Editing a minibinder against a VRR-NUC domain-containing protein

The target is a VRR-NUC domain-containing protein from Limisphaerales bacterium.

Target sequence: MPRFSQADYIAYLARRKASEHVQGKADDDEAGIHEAIISECRRLGLYYVHNRMDKPSTATVGAPDFIIALPHGKTLWIEAKSRQGKLRTEQAAAAVWLAKLGHNFRIVRSMAEAIRCINDAIETAETENGDEKHSGKQQGVL

Starting binder: QPEYQIPIEMAKEIIEAYEKKSGDPKLMKRLKKAYKKYKKDPNSEKLNEKVLQLMVDVIEELQQ

Every structure and binding effect described here was computed, and none was measured.

1. The first edit, K21→R, changed a lysine in the binder's first helix that had no lasting contact with the target. The design scored level with the starting binder, which remained the reference. Arginine made no contact either, so exchanging one positive side chain for another probably mattered little.

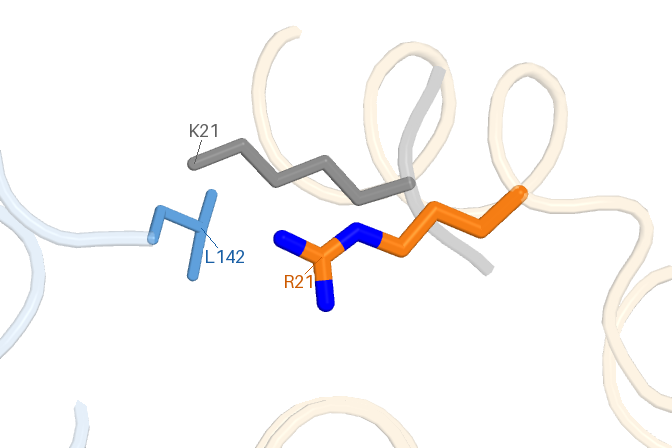
K21→R near target L142, with the old side chain in gray, the new one in orange and the target in blue. Each close-up shows one of several predicted models, with close polar atoms joined by dashes; only those that persist from model to model count as bonds in the text.

2. L62→I replaced a third-helix leucine that did not engage the target. This design was predicted to bind more tightly and became the reference. Isoleucine also stayed clear, although binder P7 now rested on target W97. The contacts offered no direct explanation for the gain.

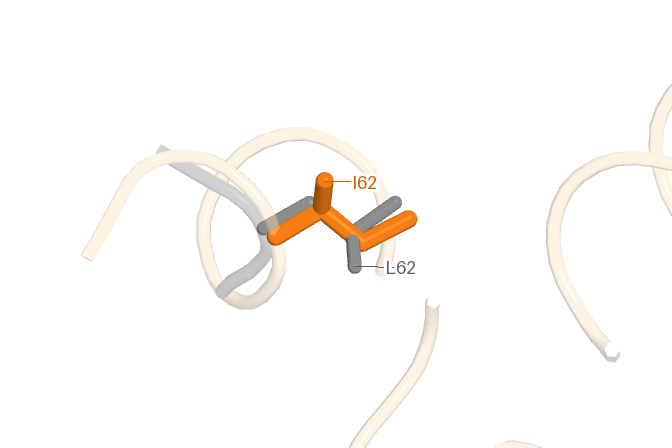
L62→I, with no target residue close enough to draw.

3. Y38→L altered the second helix, where the tyrosine lay away from the interface. The design scored far below the reference. Leucine touched nothing on the target, but binder Y4, P7 and I14 lost their contacts with target E90, W97 and K100, respectively. The large ring may have supported the fold that positioned them.

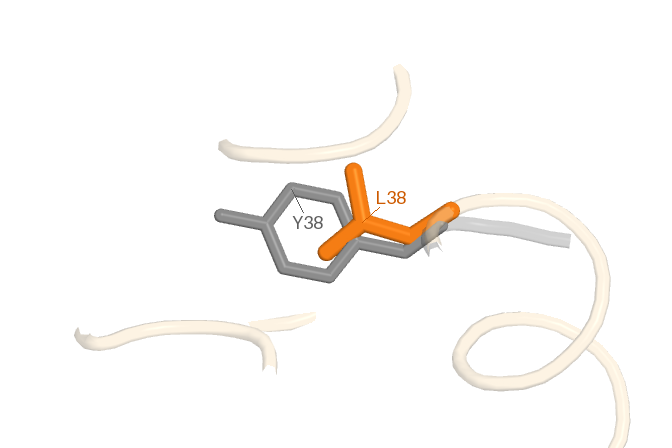
Y38→L, with no target residue nearby.

4. In the third helix, E60→W replaced a glutamate that lay against target I107 and formed a salt bridge with target R109. The edit was predicted to destabilize the complex greatly. Tryptophan still reached I107, but its neutral ring could not pair with the arginine's positive charge, the likely cause of the loss.

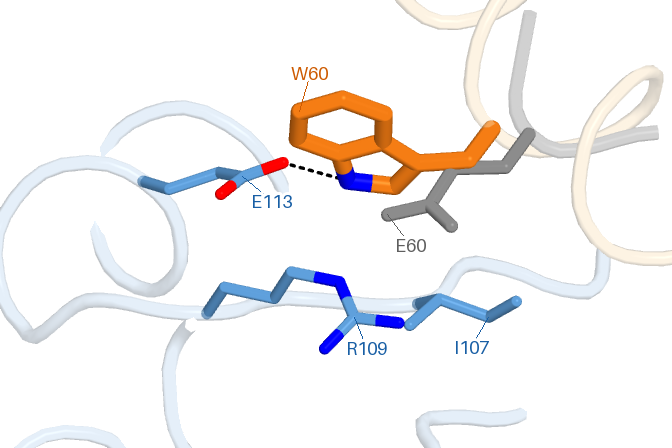
E60→W with target I107, R109 and E113.

5. I6→G removed a side chain from the binder's opening loop, one with no persistent target contact in the reference. Predicted binding became much weaker. Glycine made no contact, and the neighbors rearranged: binder Y4 traded target E90 for W97, which binder P7 released. The flexibility of glycine may have unsettled the loop.

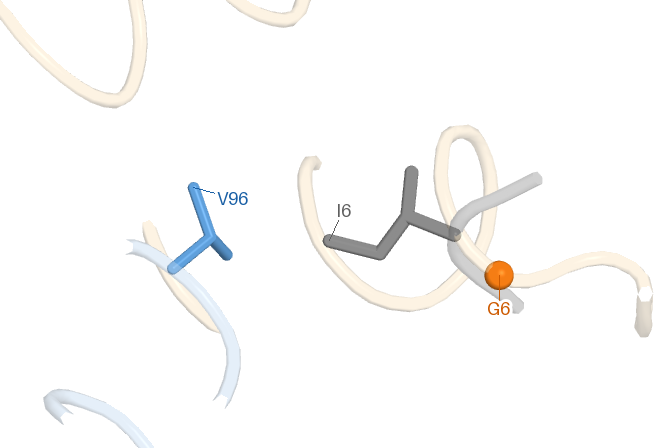
I6→G near target V96.

6. Q53→P changed a third-helix glutamine that was hydrogen-bonded to the backbone of target L87. The design scored below the reference. Proline lost that bond, and binder E49 lost its own to target T89, despite new packing elsewhere. Lacking a backbone NH, proline probably also distorted the helix.

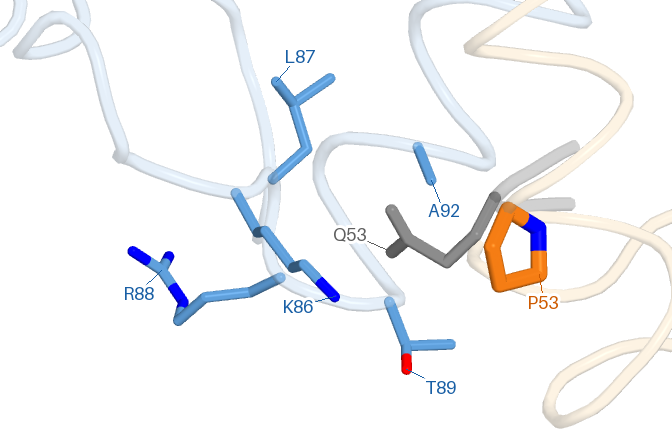
Q53→P with target K86, L87, R88, T89 and A92.

7. Y35→F took the hydroxyl off a second-helix residue that did not reach the target. The edit was predicted to stabilize the complex and was carried forward. Phenylalanine remained outside the interface, while binder I6 and E13 gained packing against target W97 and K100, and binder L52 left target A92. Any benefit was probably indirect, perhaps through the binder's internal packing.

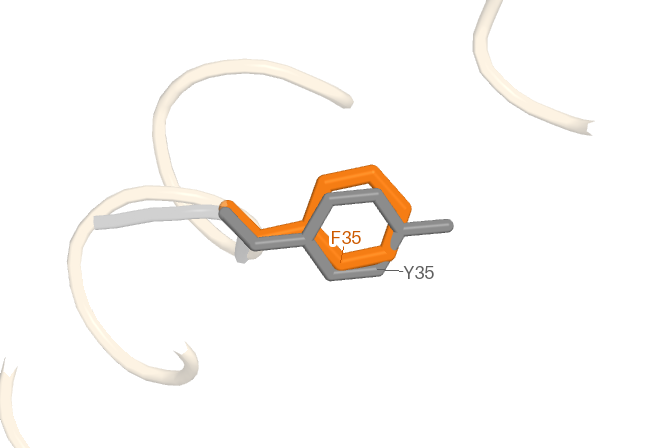
Y35→F, with no target residue in range.

8. I14→V shortened a first-helix side chain that leaned on target K100. This design was predicted to bind more weakly than the reference. Valine still touched K100, but binder I6 slipped off target W97 as binder L52 regained target A92. With one carbon fewer, valine may have filled the space less snugly.

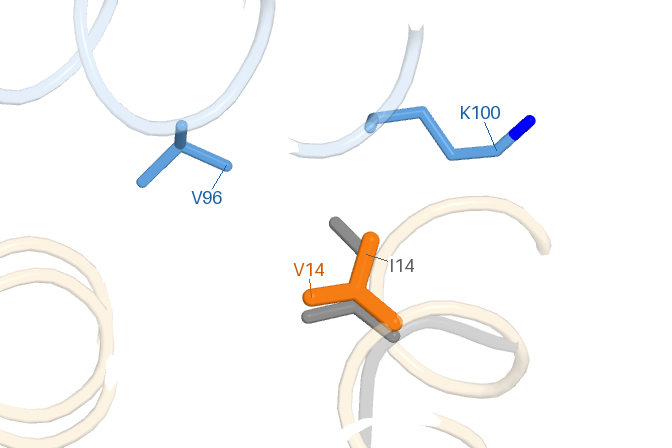
I14→V with target V96 and K100.

9. Near the end of the third helix, Q63→L replaced a glutamine that hydrogen-bonded to the backbone of target F105 and lay along target R106. The result scored far below the reference. Leucine kept the R106 contact but had no polar group for the backbone bond, which likely accounted for much of the drop. Binder I6 and P7 also came away from target W97.

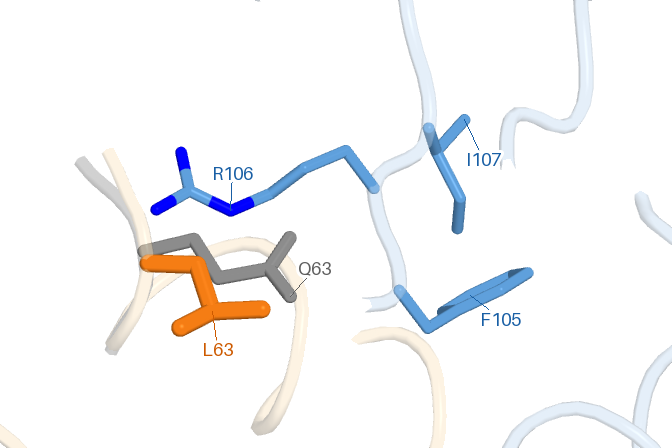
Q63→L with target F105, R106 and I107.

10. Q63→R put arginine in place of the same glutamine, the partner of target F105 and R106. The design scored below the reference. Arginine preserved both interactions, so the contacts alone did not explain the decline. Its greater length, or its positive charge beside target R106, may have been unfavorable.

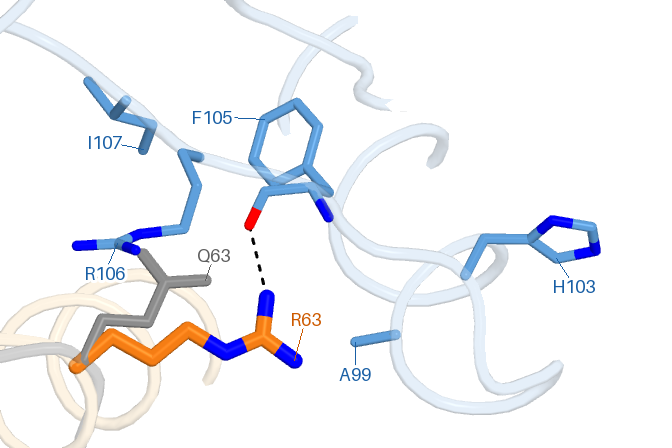
Q63→R with target A99, H103, F105, R106 and I107.

11. Y18→M exchanged a first-helix tyrosine that only grazed target A99. Tighter binding was predicted, and this design became the reference. Methionine nestled against target L142, while binder K21 hydrogen-bonded to the backbone of target V141 and binder Q63 met that valine. The slimmer, flexible side chain may have let the target's hydrophobic tail settle onto the binder.

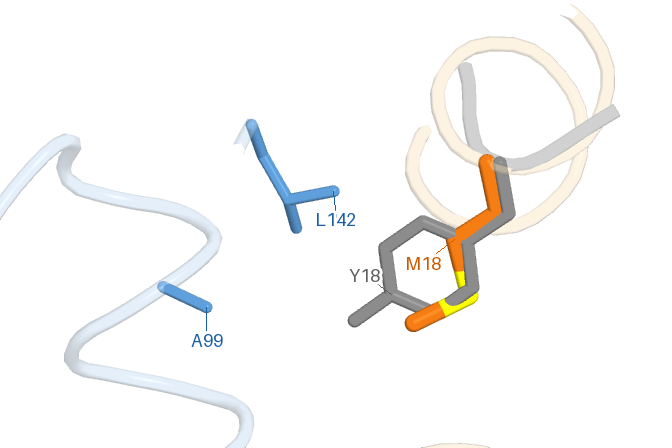
Y18→M with target A99 and L142.

12. Q53→Y revisited the glutamine bonded to the backbone of target L87. The edit was predicted to destabilize the complex. Yet tyrosine kept that bond, added hydrogen bonds to target T89, and pressed against target L87 and A92. These extra contacts did not explain the outcome, though fitting a bulky ring there may have carried a cost.

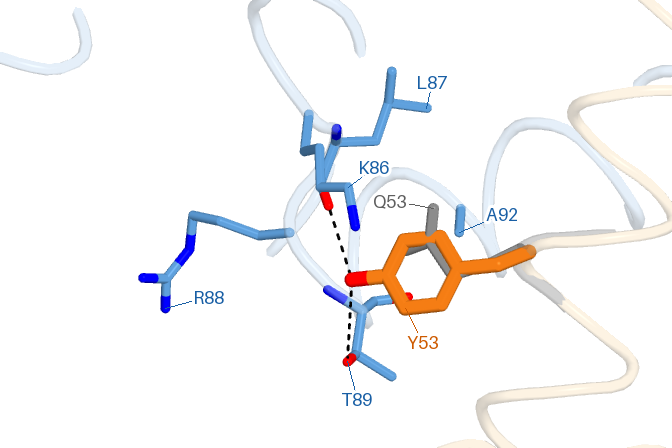
Q53→Y with target K86, L87, R88, T89 and A92.

13. I59→E changed a third-helix isoleucine seated on target V96 and A99. This design was predicted to bind far more weakly. Glutamate held neither contact, and binder K21 and Q63 both let go of target V141. A charged group, which prefers water, was probably a poor match for this nonpolar patch.

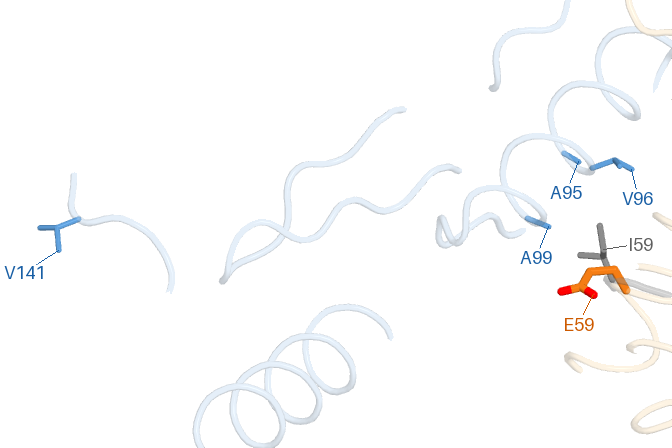
I59→E with target A95, V96, A99 and V141.

14. E60→K reversed the charge of the glutamate that touched target I107 and formed the salt bridge with target R109. The design fell far below the reference in score. Lysine lost both interactions and placed a positive charge near R109, likely turning attraction into repulsion.

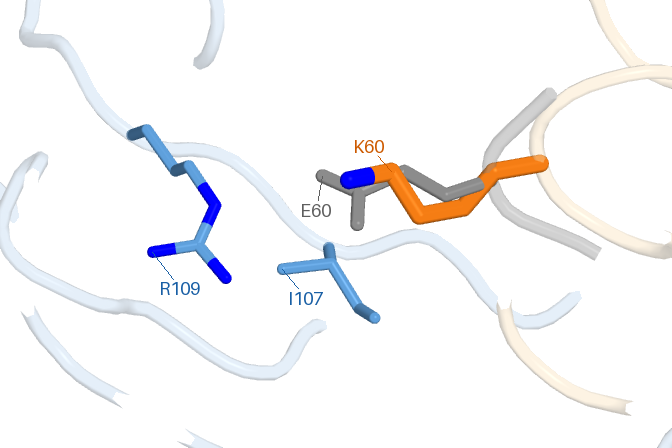
E60→K with target I107 and R109.

15. D57→E lengthened a third-helix aspartate that had no regular partner on the target. Predicted binding was essentially unchanged, and the reference stayed. Glutamate found no partner either and carried the same charge, which probably explained the tolerance.

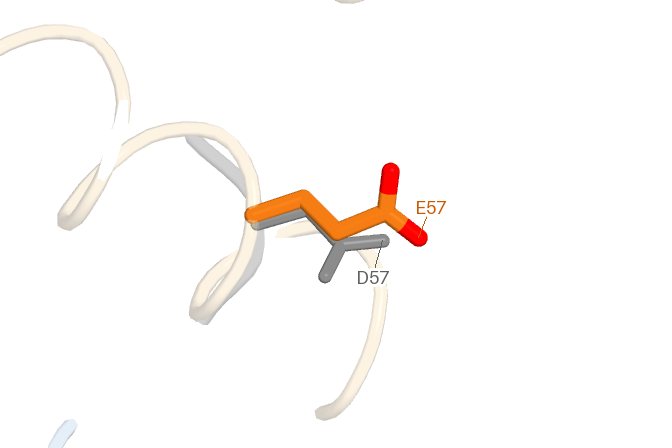
D57→E, with no target residue near enough to show.

16. I62→L restored the original leucine at a position where isoleucine had come to rest on target V141. The design scored about the same as the reference, so isoleucine was retained. Leucine also touched V141, while binder Q63 traded its contact with that valine for a hydrogen bond to the backbone of target I107. Isoleucine's earlier advantage thus seemed to depend on the surrounding sequence.

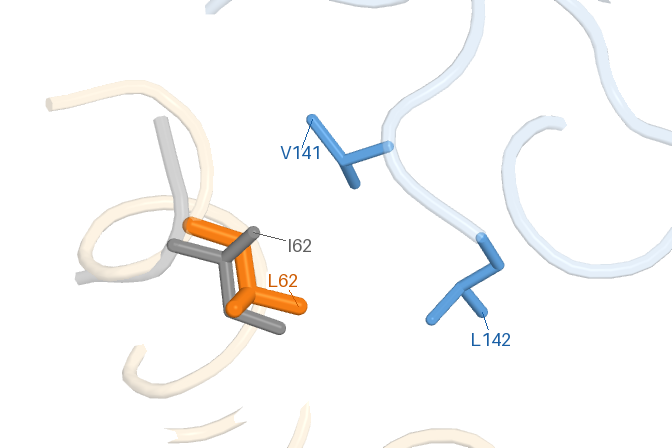
I62→L with target V141 and L142.

17. Q63→E swapped an amide for a carboxylate where glutamine bonded to the backbone of target F105 and touched target R106 and V141. A large destabilization of the complex was predicted. Glutamate formed a salt bridge with R106 but lost F105 and V141. Like leucine, it could not donate a side-chain hydrogen bond, and the new charge pair apparently did not compensate.

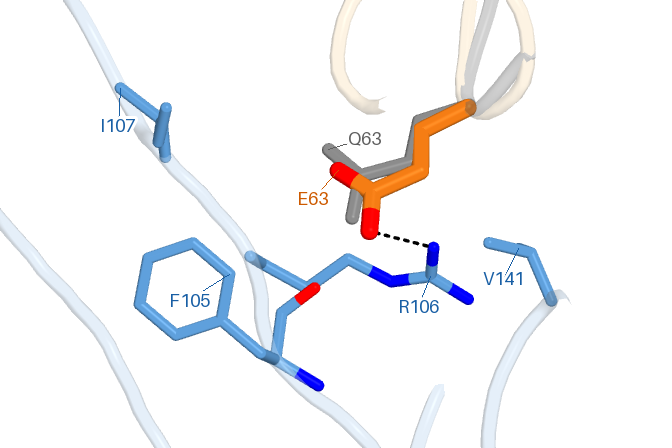
Q63→E with target F105, R106, I107 and V141.

18. E60→R replaced the glutamate that sat on target I107 and paired with target R109. The design was predicted to bind much more weakly. Arginine kept the I107 contact, and binder Q63 gained a hydrogen bond to target R106, but like charges again met at R109. All three replacements at this position had removed the salt bridge, pointing to a need for the negative charge.

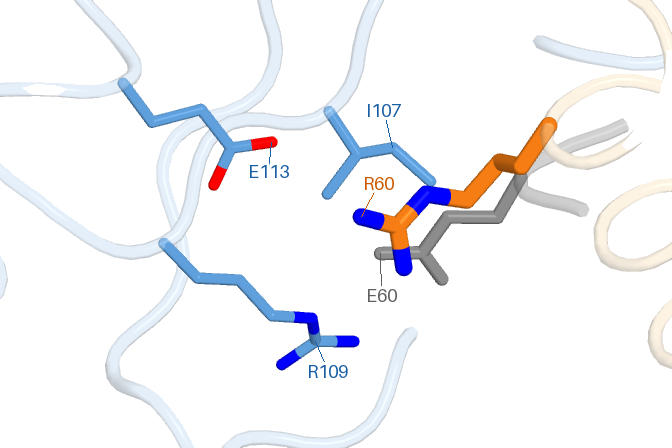
E60→R with target I107, R109 and E113.

The best design combined L62→I, Y35→F and Y18→M. It scored far above the starting binder, and its interface was modelled with confidence.

Final binder: QPEYQIPIEMAKEIIEAMEKKSGDPKLMKRLKKAFKKYKKDPNSEKLNEKVLQLMVDVIEEIQQ

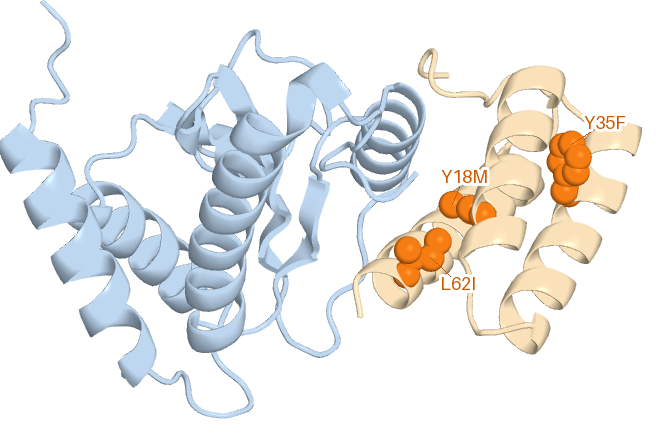
The final complex, with the target in pale blue, the binder in pale orange and the changed side chains as orange spheres.

For this target, the predictions favor a nonpolar center with well-matched polar contacts around it. Binder L52, M55, V56 and I59 covered target L87, A92, A93, V96 and A99, although only position 59 was tested. Binder I6, P7 and M10 lay on target W97, and binder I14 and a salt bridge from binder E13 engaged target K100. Methionine at binder position 18 suited target L142, and either isoleucine or leucine at 62 suited target V141.

Among the polar sites, the predictions favor glutamate at binder position 60, opposite target R109, and glutamine at 53 and 63, bonded to the backbone of target L87 and F105. Away from the interface, they favor phenylalanine at binder position 35 and tyrosine at 38. They argue against glycine at 6, valine at 14, proline or tyrosine at 53, an acid at 59, losing the acid at 60, and leucine, arginine or glutamate at 63, even when the replacement adds contacts.